Q: The target is the carrier domain of the nonribosomal peptide synthetase chyA from Penicillium rubens: TPTTQNQRILIQSWAKALGIKSESIMRNDCFFRRGGDSIAAIKMAASLRQQELIISVSDVFKFSTFSDMASVLVKDH

The starting binder is a nanobody: QVQLQESGGGLVQAGGSLRLSCAASGSIVSLAITTWYRQAPGKQREWVATMMPDGELIYASSVEGRFTLSRDNAKNTVYLQMNSLKPEDTAVYYCNLARNLRSYWGQGTQVTVSS

Folding the sequences together gives this model.
Amino acid sequence: TPTTQNQRILIQSWAKALGIKSESIMRNDCFFRRGGDSIAAIKMAASLRQQELIISVSDVFKFSTFSDMASVLVKDH
Amino acid sequence: QVQLQESGGGLVQAGGSLRLSCAASGSIVSLAITTWYRQAPGKQREWVATMMPDGELIYASSVEGRFTLSRDNAKNTVYLQMNSLKPEDTAVYYCNLARNLRSYWGQGTQVTVSS
């Protein structure tokens, strides 16, 4: 489904931004507790945009768990 | 190159207040994402609060309602007002500024909250 594909893309983007294995990312993990910072958030948002998914940097802070972040991704047309 | 200096930490009893300052050496504060983090010994770094360049304020749930961000652009300084402090708030507090894919960190200021 589109939601499942968005979650797969988000997992890879977190793994790249945080320098961790994608298999270690859990639904309730917090991006910032797993080592994320403002630069990682900026890079992740840019990486997601290349995959036609939109999230603002402020939304990364507001929706910082994996499950919350996945729920606010918006498909670019 | 931007230099950051945190200050305002100290020892305070539970229920007390402290105001932390993050002073930048350039006119960057109004243009950067400013983020406070904290780290207690033996624990992972924890995000505390973020000020976006446009002034939007975002707080971790553990501090919302007790901590308040503000800034003084003329002094290139961001403030973290910490009220109703708890022993769990004990940590070294770090300020981070991020702009144009560059990140700057201060050396940290110790906050100790005694019961």
């Amino acid at each position: 489904t589109p939601t499942t594909q968005n979650q797969r893309i988000l997992i890879q983007s977190w793994a790249k931004a945080l320098g961790i294995k994608s298999e270690s990312i859990m639904r309730n993990d917090c991006f910032f507790r797993r080592g994320g910072d403002s630069i990682a958030a900026i890079k992740m948002a840019a990486s997601l945009r290349q995959q036609e998914l939109i999230i603002s940097v402020s939304d990364v802070f507001k929706f910082s768990t994996f499950s919350d972040m996945a729920s606010v991704l918006v498909k670019d047309h | 190159q931007v230099q950051l200096q945190e200050s305002g930490g100290g020892l305070v009893q539970a229920g007390g207040s402290l105001r932390l300052s993050c002073a930048a050496s350039g006119s960057i504060v109004s243009l950067a994402i400013t983020t406070w983090y904290r780290q207690a010994p033996g624990k992972q770094r924890e995000w505390v609060a973020t000020m976006m360049p446009d002034g939007e304020l975002i707080y971790a749930s553990s501090v919302e309602g007790r901590f308040t961000l503000s800034r003084d652009n003329a002094k290139n300084t961001v403030y973290l007002q910490m009220n109703s402090l708890k022993p769990e708030d004990t940590a070294v507090y770090y300020c981070n500024l991020a702009r144009n894919l560059r990140s700057y960190w201060g050396q940290g200021t110790q906050v100790t909250v005694s019961s």

How does it sit?

A: All structures and binding effects here are computed predictions, not measurements. Numbering is sequential along each chain, and residues are the binder's unless marked as the target's.

W47, T50, M52 and I58 cover a largely hydrophobic patch around target F61, while I33, A98, L101 and S103 meet the target helix bearing I39 and I42. T35 hydrogen-bonds to target S38, R45 bonds to the backbone of target G36, and E56 forms a salt bridge with target K62.

Q: How does I58→V in CDR2 alter recognition of the target?

A: Predicted recognition worsens. Isoleucine touches target S58, F61 and K62. Valine, one carbon shorter, loses contact with the aromatic ring, suggesting that reach matters here. The starting design remains the current lead.

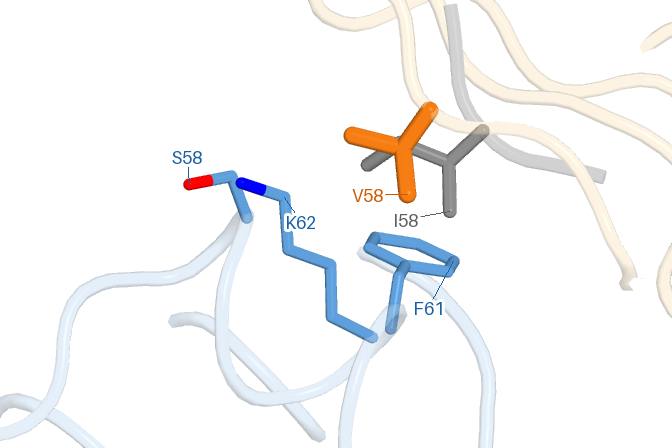
I58→V beside target S58, F61 and K62, with the old side chain gray, the new one orange and target residues blue. Dashes in these pictures mark polar contacts in a single prediction; the text counts only contacts that most of the models share.

Q: Would V29→I in CDR1 with R99→Y in CDR3 hurt binding?

A: No, no real effect is predicted. Neither position holds a steady target contact before or after, though S103 loses target I39. Neither substitution is kept.

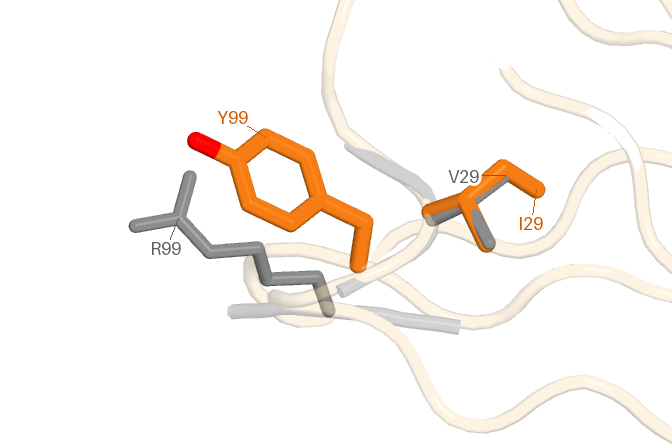
V29→I and R99→Y, with no target residue close enough to draw.

Q: Hypothetically, would A98→S in CDR3 leave this nanobody worse at binding the target, or better?

A: Worse, as modelled. Serine keeps alanine's contact with target I39 and adds a hydrogen bond to target S38, but T35 loses its own bond there. The hydroxyls may compete for one partner, and alanine stays.

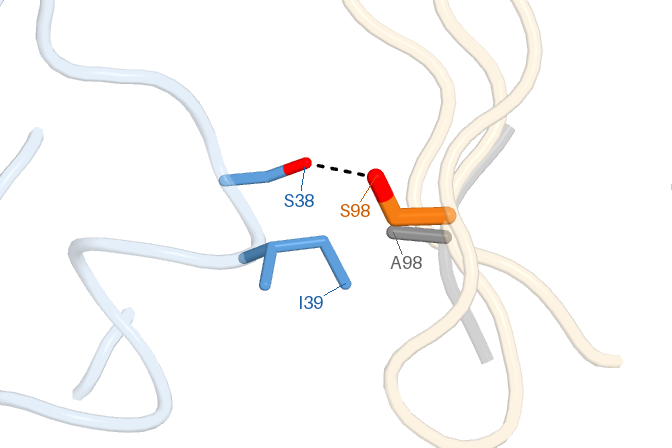
A98→S beside target S38 and I39.

Q: Would you expect T50→P in CDR2 to destabilise the complex?

A: No, it is predicted to be stabilised. Both residues rest against target F61, but the surroundings change: I33 gains target V57, M52 gains target F61, and Y37 hydrogen-bonds to target S38. R45 loses its backbone bond and A98 leaves target I39. Proline's rigid ring may seat the binder more favourably. This variant becomes the current lead.

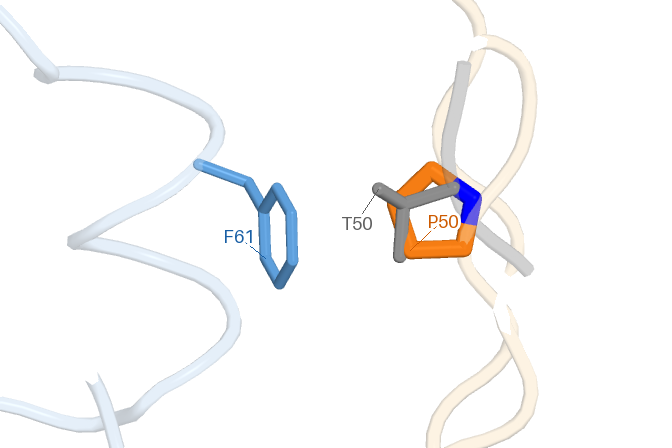
T50→P beside target F61.

Q: Is the variant with P50→F and A98→S predicted to bind more strongly?

A: No, predicted binding is far weaker. Phenylalanine extends beyond target F61 to target V57 and S58, while M52 loses target V57. S98 and N96 bond to target S38 in place of T35 and Y37. Crowding is plausible, but neither substitution can be blamed alone, and both are dropped.

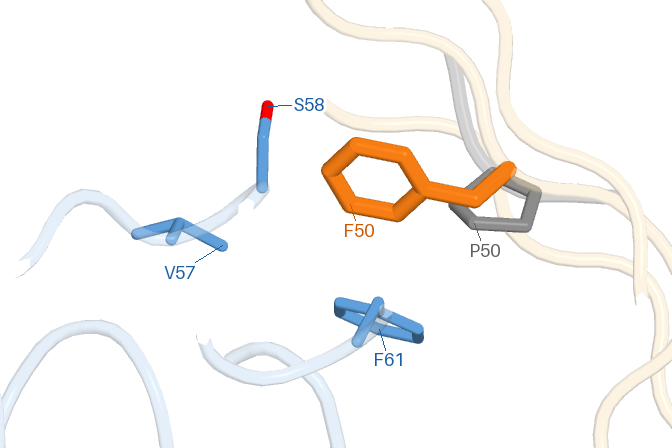
P50→F beside target V57, S58 and F61.

Q: What happens to affinity with I33→W in CDR1 and R102→I in CDR3?

A: Predicted affinity falls sharply. In the current lead, I33 nestles against target I42 and V57, and R102 grazes target I39. Tryptophan may be too bulky, but the variant cannot be placed reliably, so no new contacts support that guess.

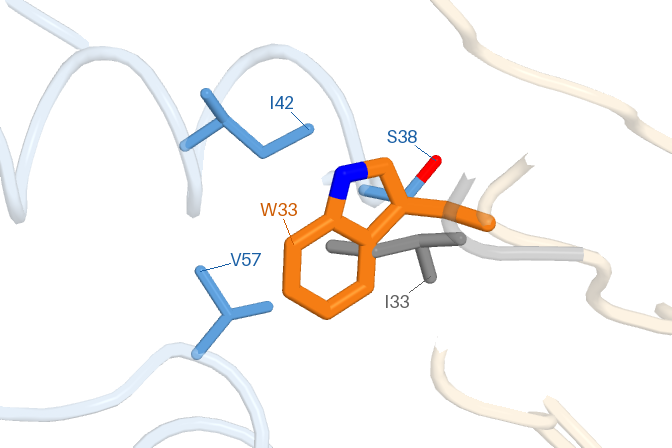
I33→W beside target S38, I42 and V57.

Q: How do A98→G and S103→T in CDR3 alter recognition?

A: It worsens greatly in the prediction. A98 sits against target S38 and S103 against target I39, whereas their replacements only skim the surface. I33 gains contact with target S38, but T35 and Y37 lose their bonds to it. Removing one methyl group and adding another may unsettle the loop.

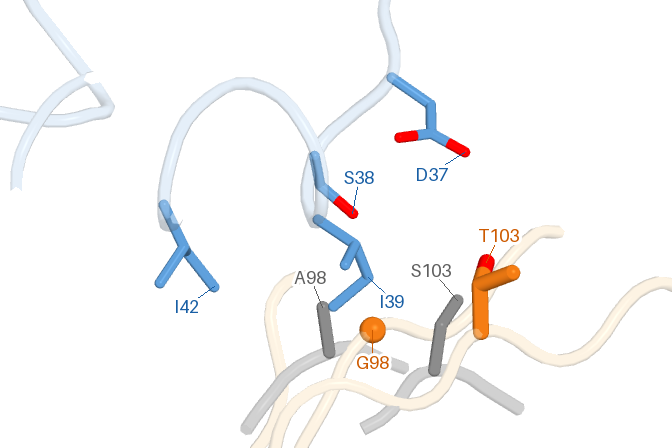
A98→G and S103→T beside target D37, S38, I39 and I42.

Q: Would E56→T in CDR2 hurt how the binder sticks?

A: Yes, it's predicted to hurt. Glutamate hydrogen-bonds to target S58 and pairs with the positive charge of target K62. Threonine holds neither, probably because it is short and neutral.

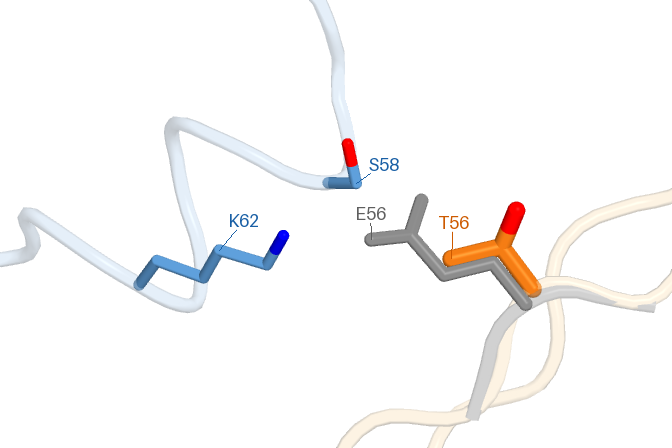
E56→T beside target S58 and K62.

Q: Hypothetically, would T35→Q in CDR1 make this binder worse at holding the target, or better?

A: Far worse, by prediction. Threonine's hydroxyl bonds to target S38, while the variant finds no dependable binding position. Glutamine can also form hydrogen bonds, but may be too long for this space.

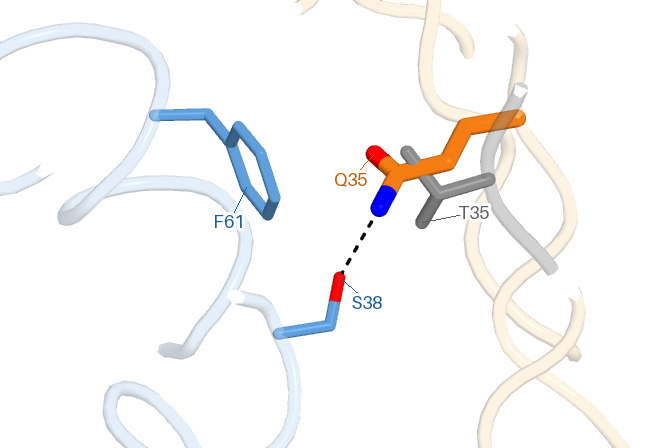
T35→Q beside target S38 and F61.

Q: Would you expect N96→F in CDR3 to destabilise the complex?

A: Yes, severe destabilisation is expected. Asparagine only brushes target S38, yet with phenylalanine the binder's placement becomes uncertain. A large nonpolar ring may not fit beside the hydrogen bonds around that serine.

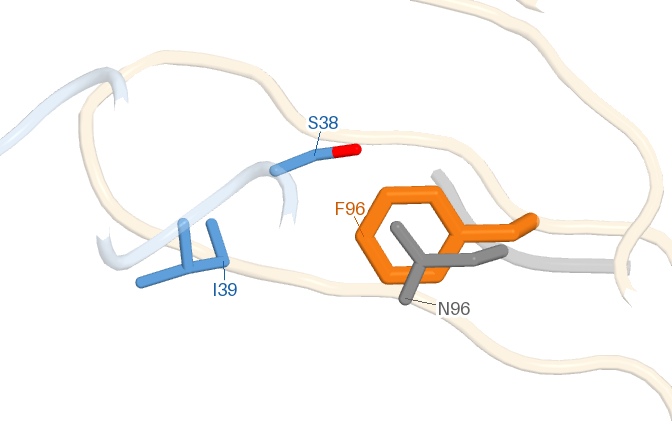
N96→F beside target S38 and I39.

Q: Is the variant with P50→K and E56→H predicted to bind more strongly?

A: No, it is expected to bind far more weakly, and its contacts are uncertain. Lysine brings charge where proline meets target F61, and histidine removes the negative partner of target K62. Either could be costly.

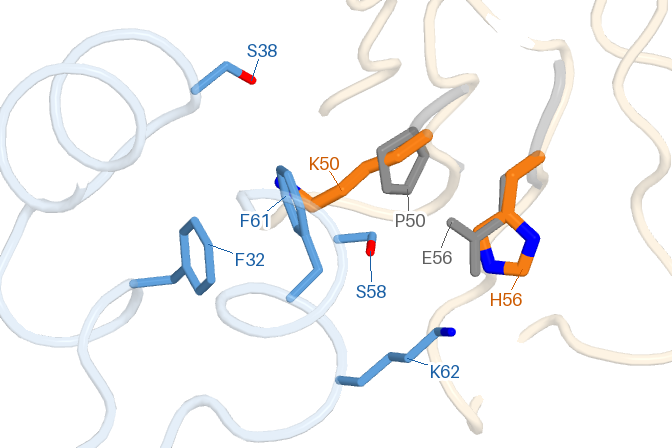
P50→K and E56→H laid onto the earlier design's pose, beside target F32, S38, S58, F61 and K62.

Q: What happens to affinity with T35→I and the CDR3 substitution L101→I?

A: Computed affinity falls steeply. I35 touches target S38 and F61 but lacks threonine's hydroxyl. Y37 also loses a bond to target S38, though N96 gains one. Position 101, previously grazing target I39, I42 and K43, now grazes only the first. Lost hydrogen bonding may be responsible, but the substitutions are not separated.

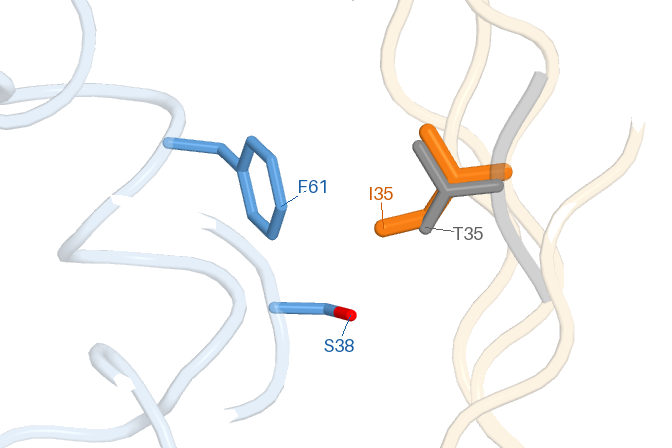
T35→I beside target S38 and F61.

Q: How does M52→Q in CDR2 alter recognition?

A: Modelled recognition becomes much worse. Methionine lies across target V57, S58 and F61. Glutamine scarcely reaches the first two, and I58 loses target F61 as well. Despite its similar length, the polar side chain seems ill suited to this greasy patch.

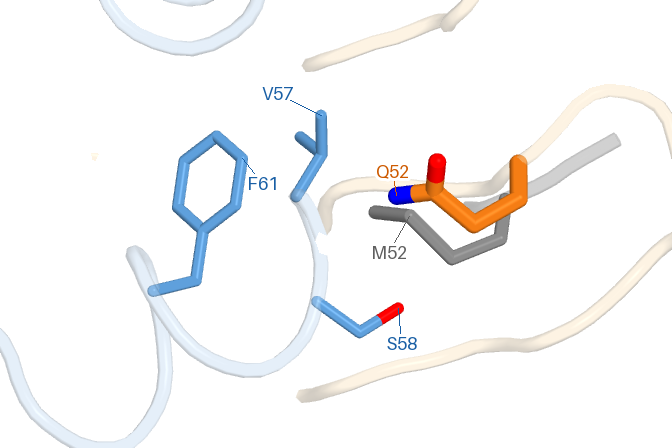
M52→Q beside target V57, S58 and F61.

Q: Would M52→I with I58→L hurt binding?

A: Yes, it's expected to. I52 keeps methionine's partners, but L58 loses target F61 and K62, and E56 loses its bond to target S58. Shape appears to matter even among hydrophobic residues. The current lead still carries only T50→P.

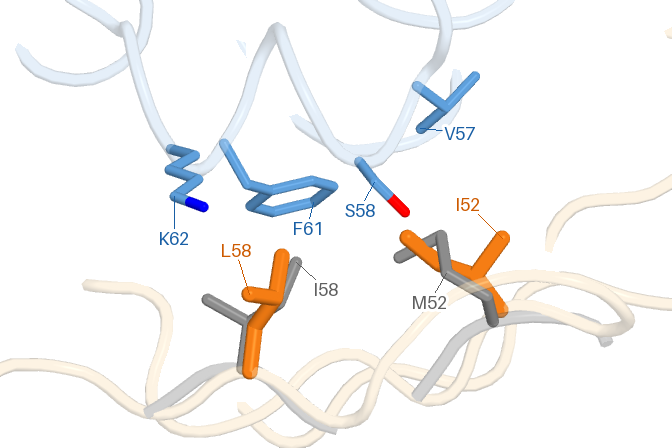
M52→I and I58→L beside target V57, S58, F61 and K62.

Q: With S103→Q, would the nanobody be a poorer binder of the target or a better one?

A: Poorer, in the prediction. Glutamine retains serine's contact with target I39 and adds a hydrogen bond to target D37, so the contacts don't explain the decline.

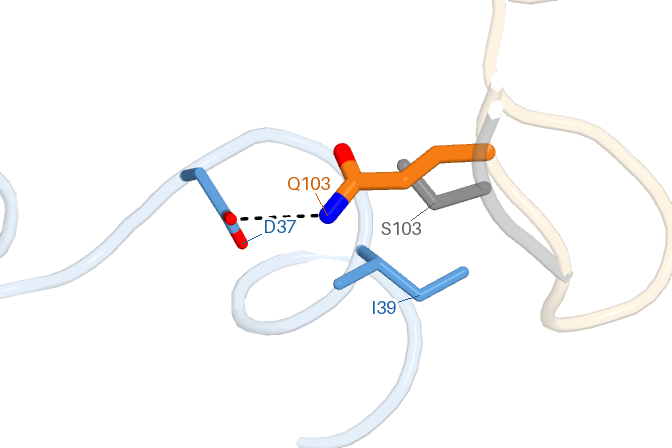
S103→Q beside target D37 and I39.

Q: Would you expect I33→N with R102→Y to destabilise the complex?

A: Yes, it is predicted to be far less stable, and no reliable arrangement emerges. Asparagine puts a polar group where isoleucine meets the nonpolar target I42 and V57. That may be the cost, although the change at 102, near target I39, could contribute.

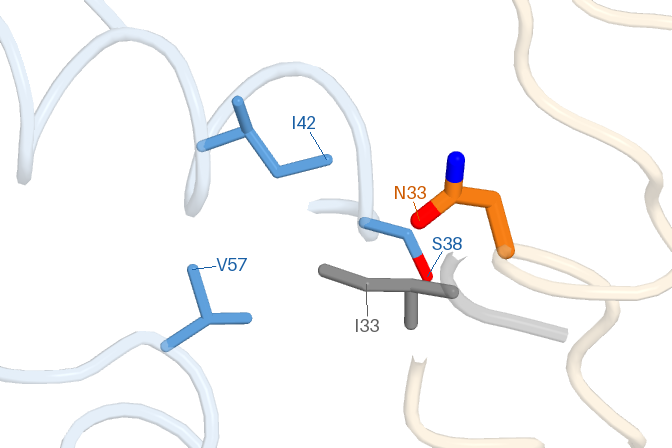
I33→N beside target S38, I42 and V57.

Q: Is the R99→S variant predicted to bind more strongly?

A: Yes, predicted binding is stronger. Arginine only brushes target I42. Serine lightly touches target I39 and I42, and neighbouring A98 regains target I39. A smaller residue may let CDR3 settle against the helix. R99→S joins T50→P in the current lead.

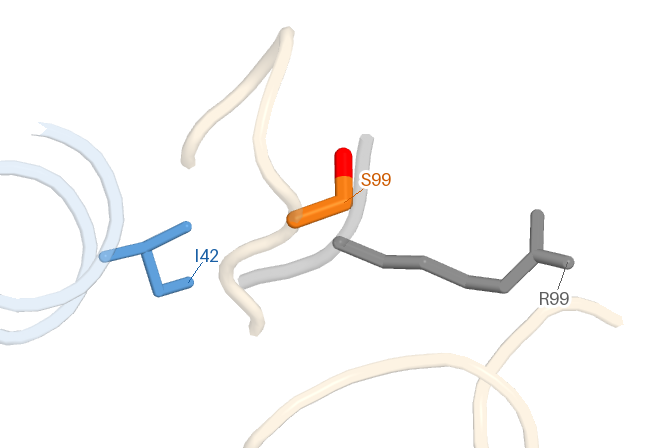
R99→S beside target I42.

Q: What happens to affinity when P50→T restores the original residue?

A: Predicted affinity drops sharply. Threonine still meets target F61, and Q44 gains target R33, but I33 loses target V57, while Y37 loses target D37 and its bond to the backbone of target S38. This again suggests that proline helps position other residues, and it stays.

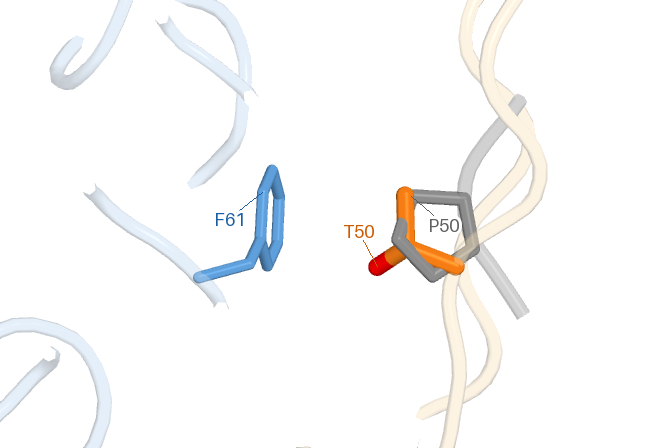
P50→T beside target F61.

Q: How do T34→I in CDR1 and S99→T alter recognition?

A: Predicted recognition improves. Position 34 has no steady target contact either way, and T99 grazes target I39 and I42 as serine does. Framework Q44 gains contact with target R33. The benefit may be indirect and cannot be assigned to either substitution. Both are kept.

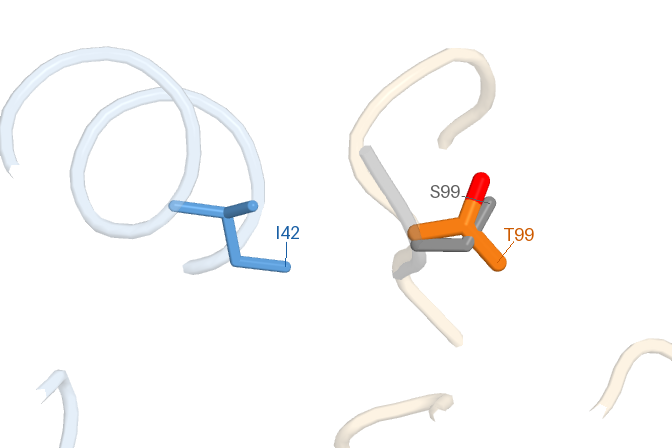
S99→T beside target I42.

Q: Which design comes out best overall?

A: The variant carrying T34→I, T50→P and R99→T is predicted to bind far better than the start, with a confidently modelled interface: QVQLQESGGGLVQAGGSLRLSCAASGSIVSLAIITWYRQAPGKQREWVAPMMPDGELIYASSVEGRFTLSRDNAKNTVYLQMNSLKPEDTAVYYCNLATNLRSYWGQGTQVTVSS

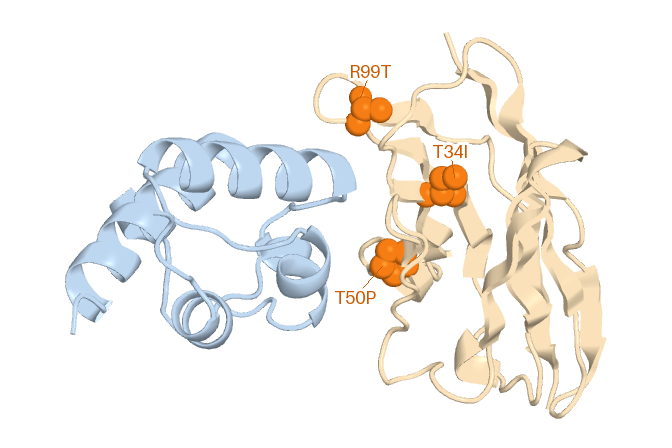
The final complex, with the target pale blue, the binder pale orange and side chains that differ from the start as orange spheres.

Q: What does this target want from a binder?

A: The predictions favour closely fitted hydrophobic side chains around target F61, supplied by W47, P50, M52 and I58, with I33 spanning target I42 and V57. They favour hydroxyls at T35 and Y37 for target S38, and a negative E56 for target K62. Compact residues at 98, 99 and 103 suit the helix around target I39, while Q44 reaches target R33.

They disfavour bulk at 35 and 96, polar replacements in the hydrophobic patch, and shortening I58. An added hydrogen bond is no guarantee of better predicted binding, especially when an existing bond to target S38 is lost.